Engineer: A phenylalanine sits among the hydrophobic helical residues of this site on a recombinase from Eubacteriales.

The target sequence is: MDNQQVNWANVGLRMVQGLTTVIDAIRQLDAQEASLVMKLLGKTCMRTMKEGVGHQFGIALVETSAQLAMSEKLVVEDVLKIISSIIGRLYFTASSEEEKLLVAQLEDAVRNYQII

The starting minibinder, 64 residues long, is: MSEEEKFLKEFEKKLEKLEKHYKKKGKSEKVVKIIKLVSYAAAFAAFGEEAKPYLQNFLKKVKQ

Folding the sequences together gives this model.
């Protein structure tokens, strides 16, 4: 009985579950502005996760939503701003080795993107 | 197939439906790509190596 698997709450899993719900809402609202959509995604993360790296992930999205380029395309500068803001917020909040590893892997993905 | 892989496949299906919805309506490509970027970054945080190809493939396409 006491051998049941402990709930492996994962900050990233909570973020994905929250985002899954809001993606359906965004589609139904027919939202068109990139800055508004990004702000909604960020606020959803903040609402779903009141503290920790998930909350900071949401703040990074809200902060970056006001800094998107005027282009109708997602340009490289936008991608770098978004991911760098996420990394910066998660880096100062990450406390477990698992969280630190995830931040390092995200940094590696950005580095490869800049080279390619 | 692992539970993580099943979740990722279902998640990607939701993103594909969103993309088709916006393309059908002639809506901004940027909105769809921002949703995908944020979603793949979050999936990477959740699942690590199993989600890595999803984010990397997306980044390649954006750069093209």
């Amino acid at each position: 009985m006491d051998n049941q698997q402990v709930n492996w709450a994962n900050v990233g899993l909570r973020m994905v579950q929250g985002l899954t719900t809001v993606i359906d809402a965004i589609r139904q609202l027919d939202a068109q502005e990139a800055s508004l959509v990004m702000k909604l995604l960020g606020k959803t993360c903040m609402r779903t996760m009141k503290e920790g790296v998930g909350h900071q992930f949401g703040i990074a999205l809200v902060e970056t939503s006001a800094q998107l380029a005027m282009s109708e395309k997602l340009v490289v500068e936008d991608v770098l701003k978004i991911i760098s803001s996420i990394i910066g917020r998660l880096y100062f909040t990450a406390s477990s080795e698992e969280e630190k590893l995830l931040v390092a892997q995200l940094e590696d993905a950005v580095r490869n993107y800049q080279i390619i | 197939m692992s539970e993580e892989e099943k979740f990722l496949k279902e998640f990607e299906k939701k993103l594909e439906k969103l993309e088709k919805h916006y393309k059908k309506k002639g809506k901004s490509e940027k909105v769809v790509k921002i949703i995908k970027l944020v979603s793949y970054a979050a999936a990477f945080a959740a699942f690590g190596e199993e989600a890595k190809p999803y984010l990397q493939n997306f980044l390649k396409k954006v750069k093209q």

How do they meet?

Analyst: Binder helix 2 lies against that residue, target Phe57, with helices 1 and 3 reaching neighboring surfaces. All structures and binding effects here are computed estimates, untested by experiment.

Engineer: Binder Lys30, in helix 2, forms a salt bridge with target Asp78 and hydrogen bonds to the target backbone at Ala69 and Ser71. What is the expected binding outcome of p.Lys30Leu?

Analyst: Probably greatly diminished binding, so the start remains the working design. The variant has no reliable placement on the target. Leucine cannot make those polar contacts, which may matter in this particular background.

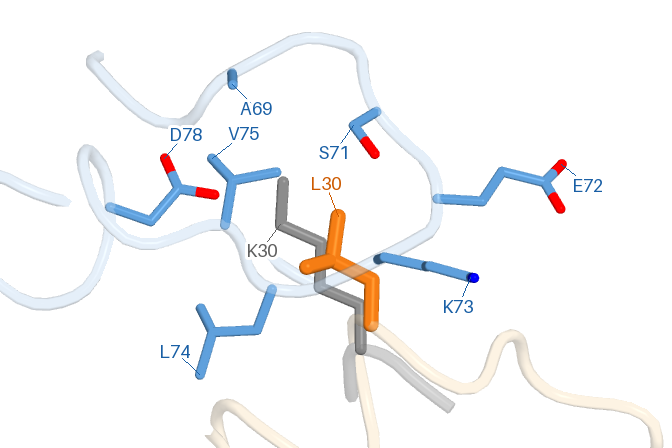
Binder p.Lys30Leu overlaid on the earlier pose, with the old side chain gray, the new one orange, and target residues including Ala69, Ser71 and Asp78 blue. Only one of the repeated predictions is pictured each time, with dashes for its possible hydrogen bonds; the text goes by what most predictions agree on, which may be fewer bonds.

Engineer: In binder helix 2, Leu37 touches target Val79, Ile82 and Ile83, while Ala42 touches target Met15 and Phe57. Does p.Leu37Pro with p.Ala42Gly raise, lower or preserve binding?

Analyst: It lowers predicted binding sharply. Proline retains only target Val79, and glycine merely grazes its neighbors. Both tend to destabilize helices, so either could be responsible.

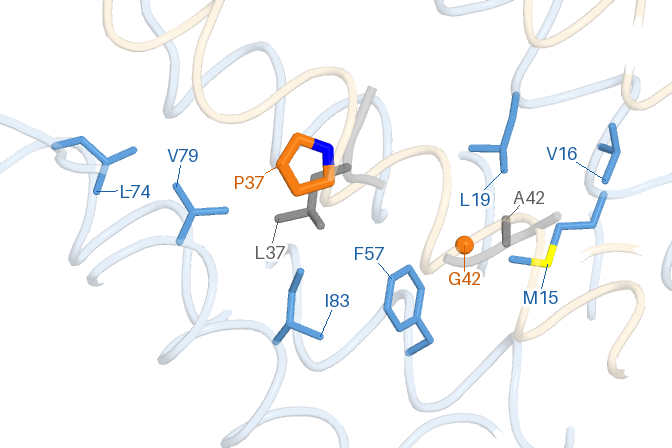
Binder p.Leu37Pro and p.Ala42Gly near target Met15, Phe57, Val79 and Ile83.

Engineer: Binder Ala45, in helix 2, just brushes target Met15 and Leu102. Verdict on p.Ala45Leu?

Analyst: Beneficial in the prediction, and it enters the working design. Leucine reaches target Phe57 and Leu90, probably filling hydrophobic space that alanine leaves empty.

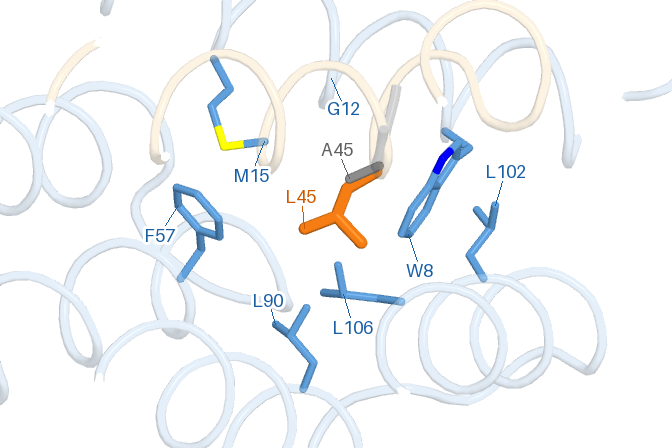
Binder p.Ala45Leu near target Met15, Phe57, Leu90 and Leu102.

Engineer: Binder Tyr22, in helix 1, hydrogen bonds to the backbone of target Ala31, and binder Leu55, in helix 3, grazes target Leu106. Is the effect of p.Tyr22Ile with p.Leu55Asp on affinity positive, negative or null?

Analyst: Strongly negative as modeled, with no dependable bound arrangement. Losing the tyrosine hydroxyl or putting a charge near a hydrophobic surface could each contribute.

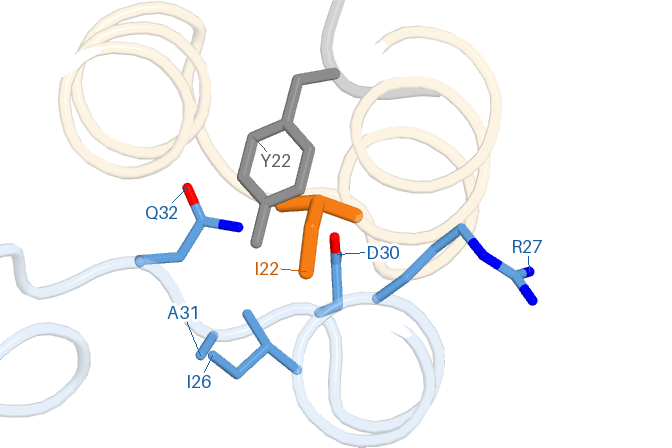
Binder p.Tyr22Ile overlaid on the earlier pose, near target Ile26, Asp30 and Ala31.

Engineer: Binder loop residue Lys27 pairs with target Asp30, and binder Ile35, in helix 2, rests against target Ile23, Ile26 and Val37. What is expected from p.Lys27His with p.Ile35Gln?

Analyst: Much weaker predicted binding, and the binder's position becomes uncertain. Histidine probably weakens the salt bridge while glutamine brings an amide into a nonpolar patch, but their effects cannot be separated.

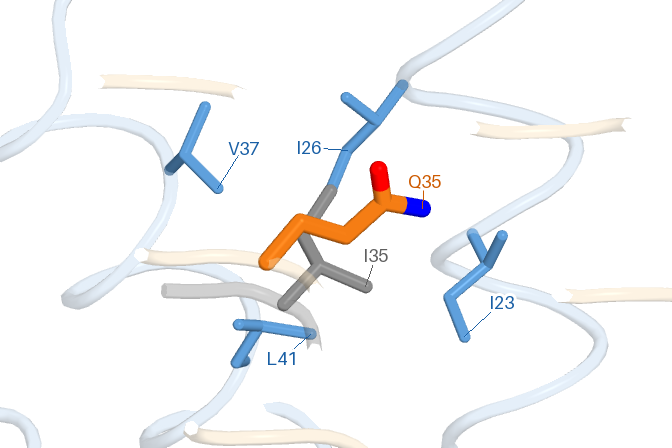
Binder p.Ile35Gln overlaid on the earlier pose, near target Ile23, Ile26 and Val37.

Engineer: Consider p.Phe11Tyr with p.Leu37Asn. Binder Phe11, in helix 1, contacts target Val16, Thr20 and Ile23, and binder Leu37 still covers target Val79, Ile82 and Ile83. Does binding rise, fall or hold?

Analyst: It is predicted to fall steeply, and no trustworthy complex emerges. Both mutations add polar groups at largely hydrophobic contacts, where shedding water may cost more than it returns.

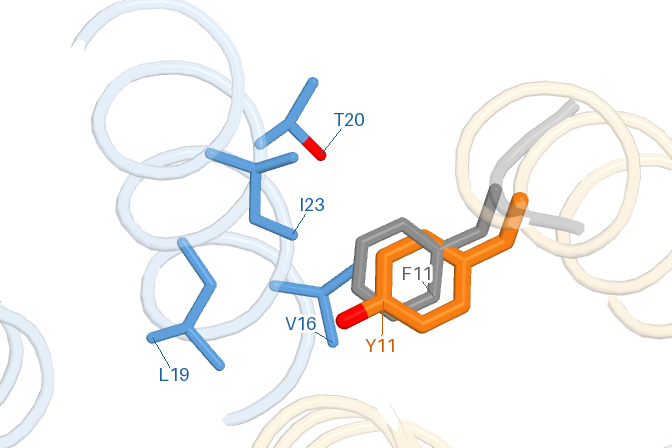
Binder p.Phe11Tyr overlaid on the earlier pose, near target Val16, Thr20 and Ile23.

Engineer: Binder Phe7, in helix 1, touches target Leu13, and binder Ala41, in helix 2, touches target Phe57. Verdict on p.Phe7Thr with p.Ala41Leu?

Analyst: Computed to be beneficial, so both join the working design. Threonine contacts target Leu13 and Val16, while leucine keeps target Phe57 and adds Leu106. Fuller packing by leucine is a plausible reason, though neither mutation appears alone.

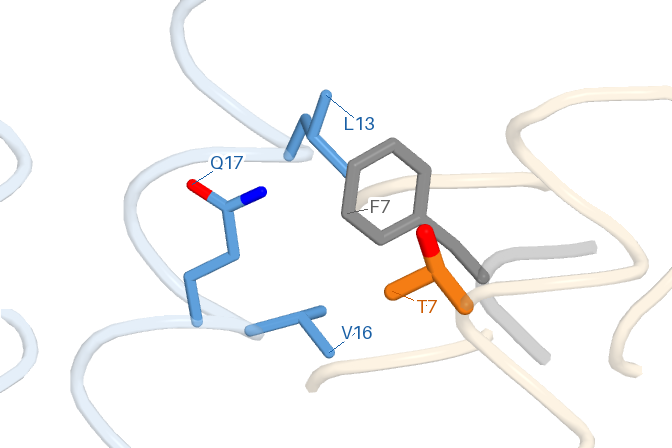
Binder p.Phe7Thr near target Leu13, Val16 and Gln17.

Engineer: Binder Lys63, in helix 3, now leans on target Ile115. Is the effect of p.Lys63Phe positive, negative or null?

Analyst: Roughly null for predicted affinity, so lysine stays. Phenylalanine meets target Val76, Val79, Leu80 and Tyr113, but contacts elsewhere come and go, perhaps offsetting that packing.

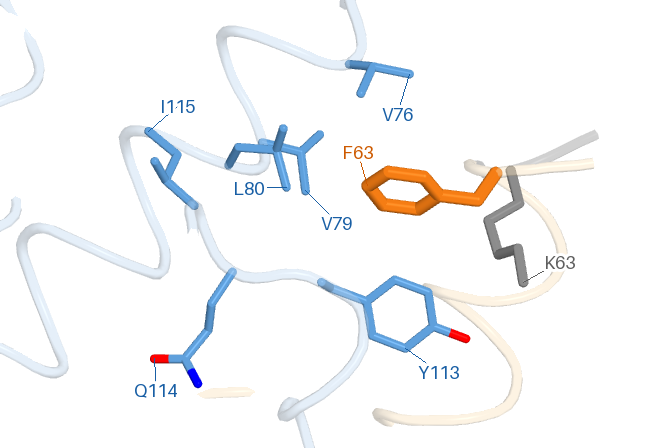
Binder p.Lys63Phe near target Val76, Val79, Leu80 and Tyr113.

Engineer: Back to binder Leu37, against target Val79, Ile82 and Ile83. What is the expected outcome of p.Leu37Ile?

Analyst: Probably improved binding, and the working design takes it. Isoleucine touches the same residues, while binder Leu41 gains target Ile83. The contacts do not clearly explain the gain, though branching nearer the backbone may fit this patch better.

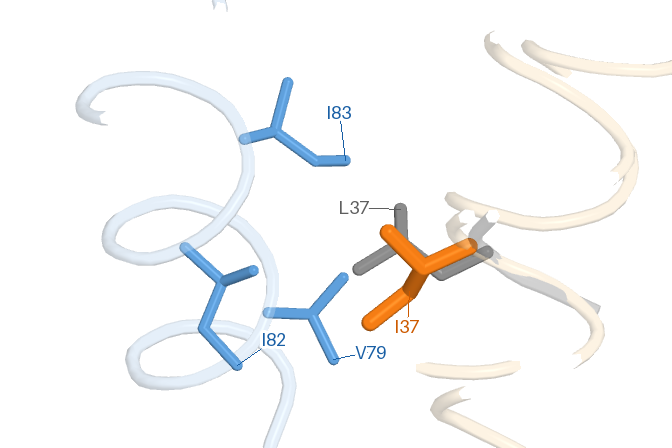
Binder p.Leu37Ile near target Val79, Ile82 and Ile83.

Engineer: Binder Lys60, in helix 3, lies against target Tyr113. Does p.Lys60Phe raise, lower or preserve binding?

Analyst: It approximately preserves modeled binding and is not adopted. The ring only skims target Tyr113, apparently forming no useful aromatic stack.

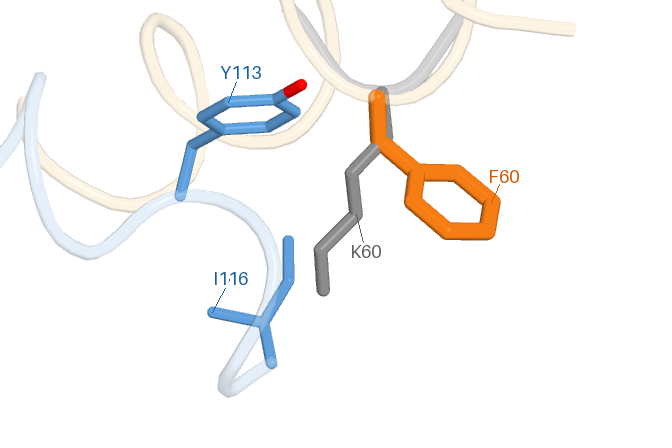
Binder p.Lys60Phe near target Tyr113 and Ile116.

Engineer: Binder Leu45 now contacts target Phe57, Leu90 and Leu102. Verdict on p.Leu45Tyr?

Analyst: Predicted to be highly detrimental. Tyrosine keeps those neighbors and adds target Val53 and Leu106, but binder Val38 loses target Phe57. The ring may crowd the pocket or bury its hydroxyl without a partner, so touching more need not mean fitting better.

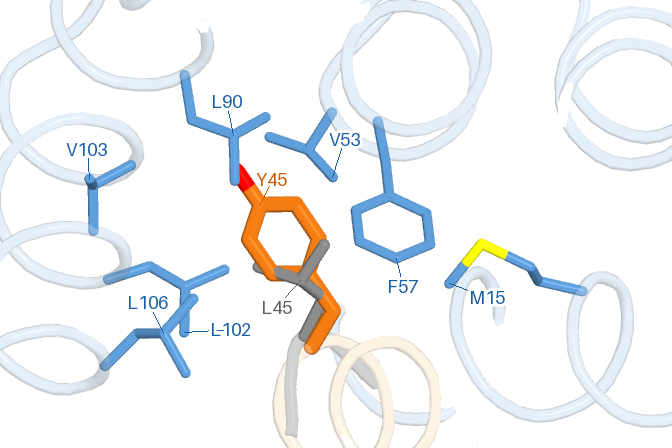
Binder p.Leu45Tyr near target Val53, Phe57, Leu90 and Leu102.

Engineer: Binder Thr7 now makes only faint contact with target Leu13 and Val16. Is p.Thr7Tyr positive, negative or null for affinity?

Analyst: About null in the prediction, and threonine remains. Tyrosine reaches target Trp8, Leu13 and Gln17, hydrogen bonding to the glutamine. That bond may simply replace one with water.

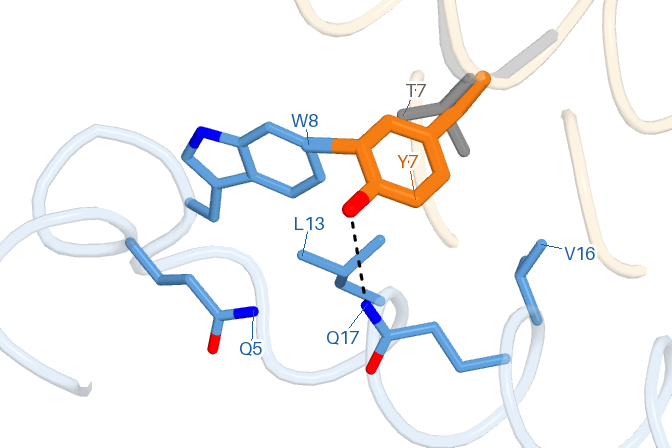
Binder p.Thr7Tyr near target Trp8, Leu13 and Gln17.

Engineer: With binder Lys60 still on target Tyr113, what is expected from p.Lys60Trp?

Analyst: Essentially unchanged predicted binding, so lysine stays. Like phenylalanine, tryptophan hardly engages target Tyr113, suggesting that aromatic bulk offers little here.

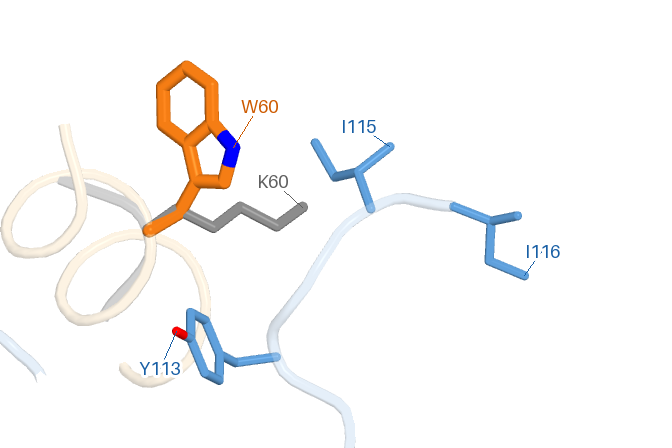
Binder p.Lys60Trp near target Tyr113, Ile115 and Ile116.

Engineer: Consider p.Phe11Leu with p.Ile35Val. Binder Phe11 now touches target Val16 and Ile23, and binder Ile35 touches target Ile23, Ile26 and Val37. Does the pair raise, lower or preserve binding?

Analyst: It raises predicted binding, and both are carried forward. Leucine contacts target Thr20, valine contacts target Ile23 and Leu41, and binder Thr7 regains target Val16. Smaller nonpolar side chains may let the helices settle more comfortably, although the credit belongs to the pair.

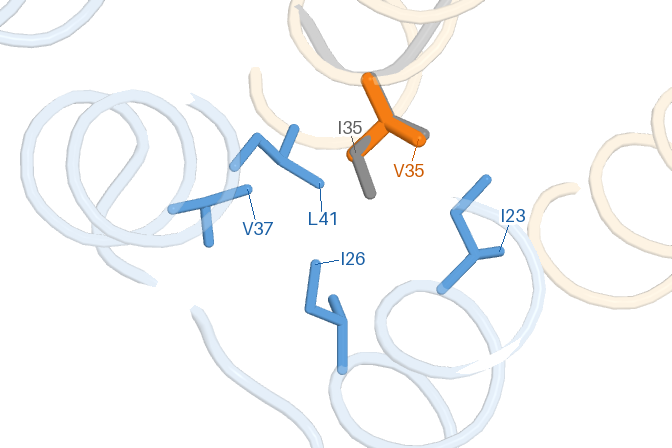
Binder p.Ile35Val near target Ile23, Ile26, Val37 and Leu41.

Engineer: Binder Lys30 now touches target Ala34, Glu72 and Leu74 and still bonds to the target backbone at Ala69 and Ser71. Verdict on p.Lys30Val?

Analyst: About neutral as computed, so lysine is retained. Valine rests on target Glu72, Lys73 and Leu74 without the hydrogen bonds, which therefore seem dispensable here. Leucine's poor showing comes from the starting design, where lysine also pairs with target Asp78. Either background or side-chain shape could explain the difference.

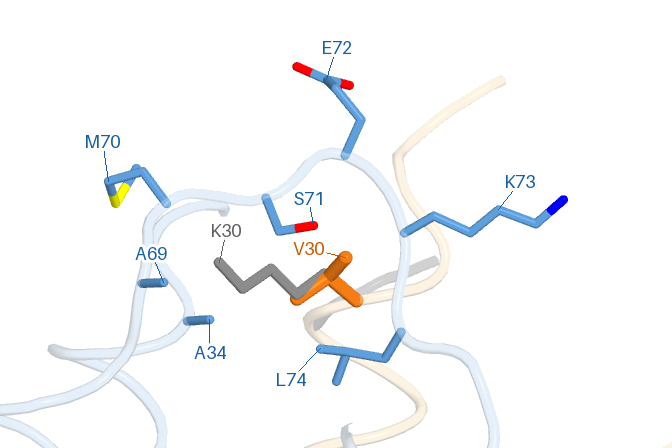
Binder p.Lys30Val near target Ala69, Ser71, Glu72 and Leu74.

Engineer: Binder Ala46, in helix 2, sits against target Gly12. Is the effect of p.Ala46Trp positive, negative or null?

Analyst: Strongly negative for modeled affinity. The binder shifts, tryptophan meets target Met49, and contacts with target Met15, Leu19 and Thr20 are lost. There is probably no room for so large a ring where the helices approach closely.

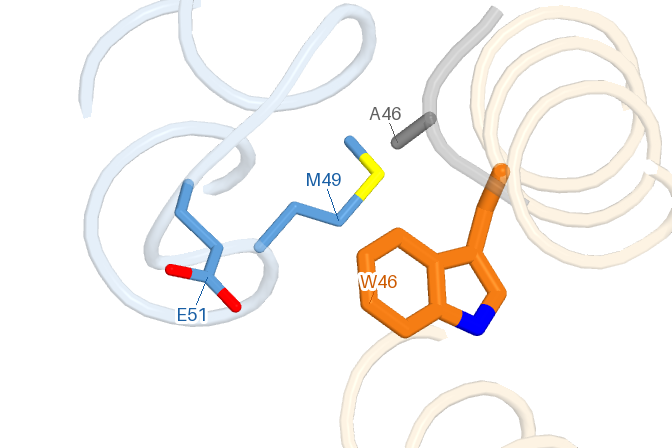
Binder p.Ala46Trp near target Met49 and Glu51, with the old binder overlaid on the new pose.

Engineer: Binder Lys25, in helix 1, forms a salt bridge with target Asp30. What is the expected outcome of p.Lys25Val?

Analyst: Probably unchanged binding, and the working design stands. Valine scarcely reaches target Asp30. The bridge may be worth little, as is common when water competes for the charges.

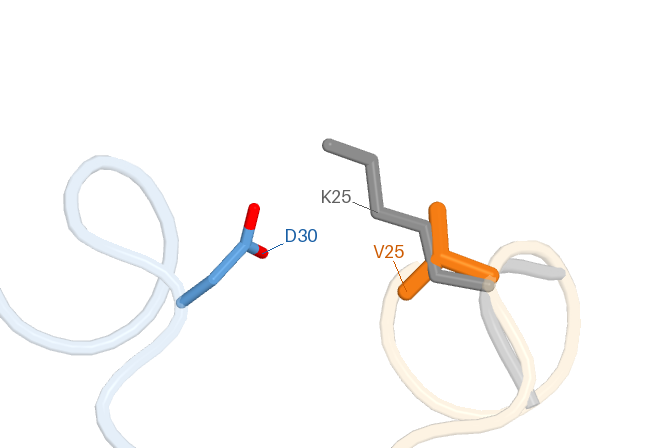
Binder p.Lys25Val near target Asp30.

Engineer: Binder Ile34, in helix 2, nestles among target Met38, Leu68 and Leu74. Does p.Ile34Gln raise, lower or preserve binding?

Analyst: It lowers predicted binding. Glutamine keeps target Met38 and hydrogen bonds to the backbone of target Ala34, but leaves the leucines. The new bond apparently does not repay the lost hydrophobic packing.

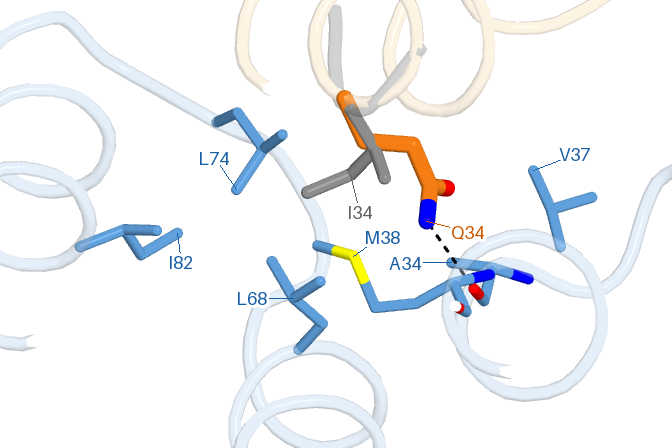
Binder p.Ile34Gln near target Ala34, Met38, Leu68 and Leu74.

Engineer: Binder Lys25 still pairs with target Asp30. Verdict on p.Lys25Ala?

Analyst: Predicted to be about neutral, and not adopted. Alanine has no persistent target contact, which again suggests that this salt bridge is optional.

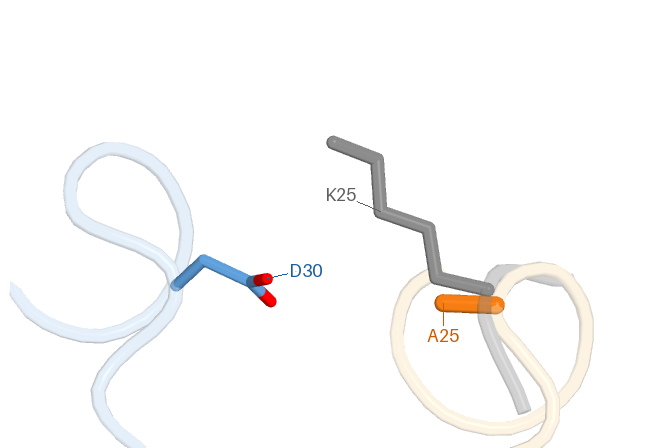
Binder p.Lys25Ala near target Asp30.

Engineer: Which design ranks highest overall?

Analyst: The one carrying p.Phe7Thr, p.Phe11Leu, p.Ile35Val, p.Leu37Ile, p.Ala41Leu and p.Ala45Leu. Its predicted binding is far better than the start's, and its interface is modeled with confidence.

Its sequence is: MSEEEKTLKELEKKLEKLEKHYKKKGKSEKVVKIVKIVSYLAAFLAFGEEAKPYLQNFLKKVKQ

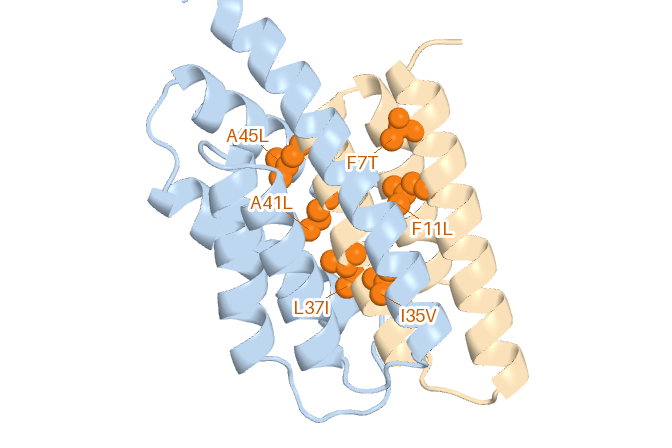
The whole final complex, with the target pale blue, the binder pale orange, and side chains that differ from the start as orange spheres.

Engineer: What does this target want from a binder?

Analyst: The predictions favor a closely fitted hydrophobic face on helix 2. Binder Val38, Leu41, Ala42 and Leu45 gather around target Phe57, while binder Ile37 covers target Val79, Ile82 and Ile83. Single mutations give the clearest preferences on the binder: leucine over alanine or tyrosine at 45, isoleucine over leucine at 37, isoleucine over glutamine at 34, and alanine over tryptophan at 46. Support for binder Thr7 with Leu41, and Leu11 with Val35, comes only in pairs.

Binder positions 7, 25, 60 and 63 appear more tolerant, with little predicted change from added rings or a removed salt bridge. Binder Lys30 calls for caution, since its replacements fare differently in different backgrounds.

The predictions favor avoiding large rings at binder positions 45 and 46 and polar side chains on the hydrophobic face. Paired mutations also argue against proline and glycine within helix 2. Above all, they favor medium-sized aliphatic side chains where the target leaves room, and alanine where it comes close.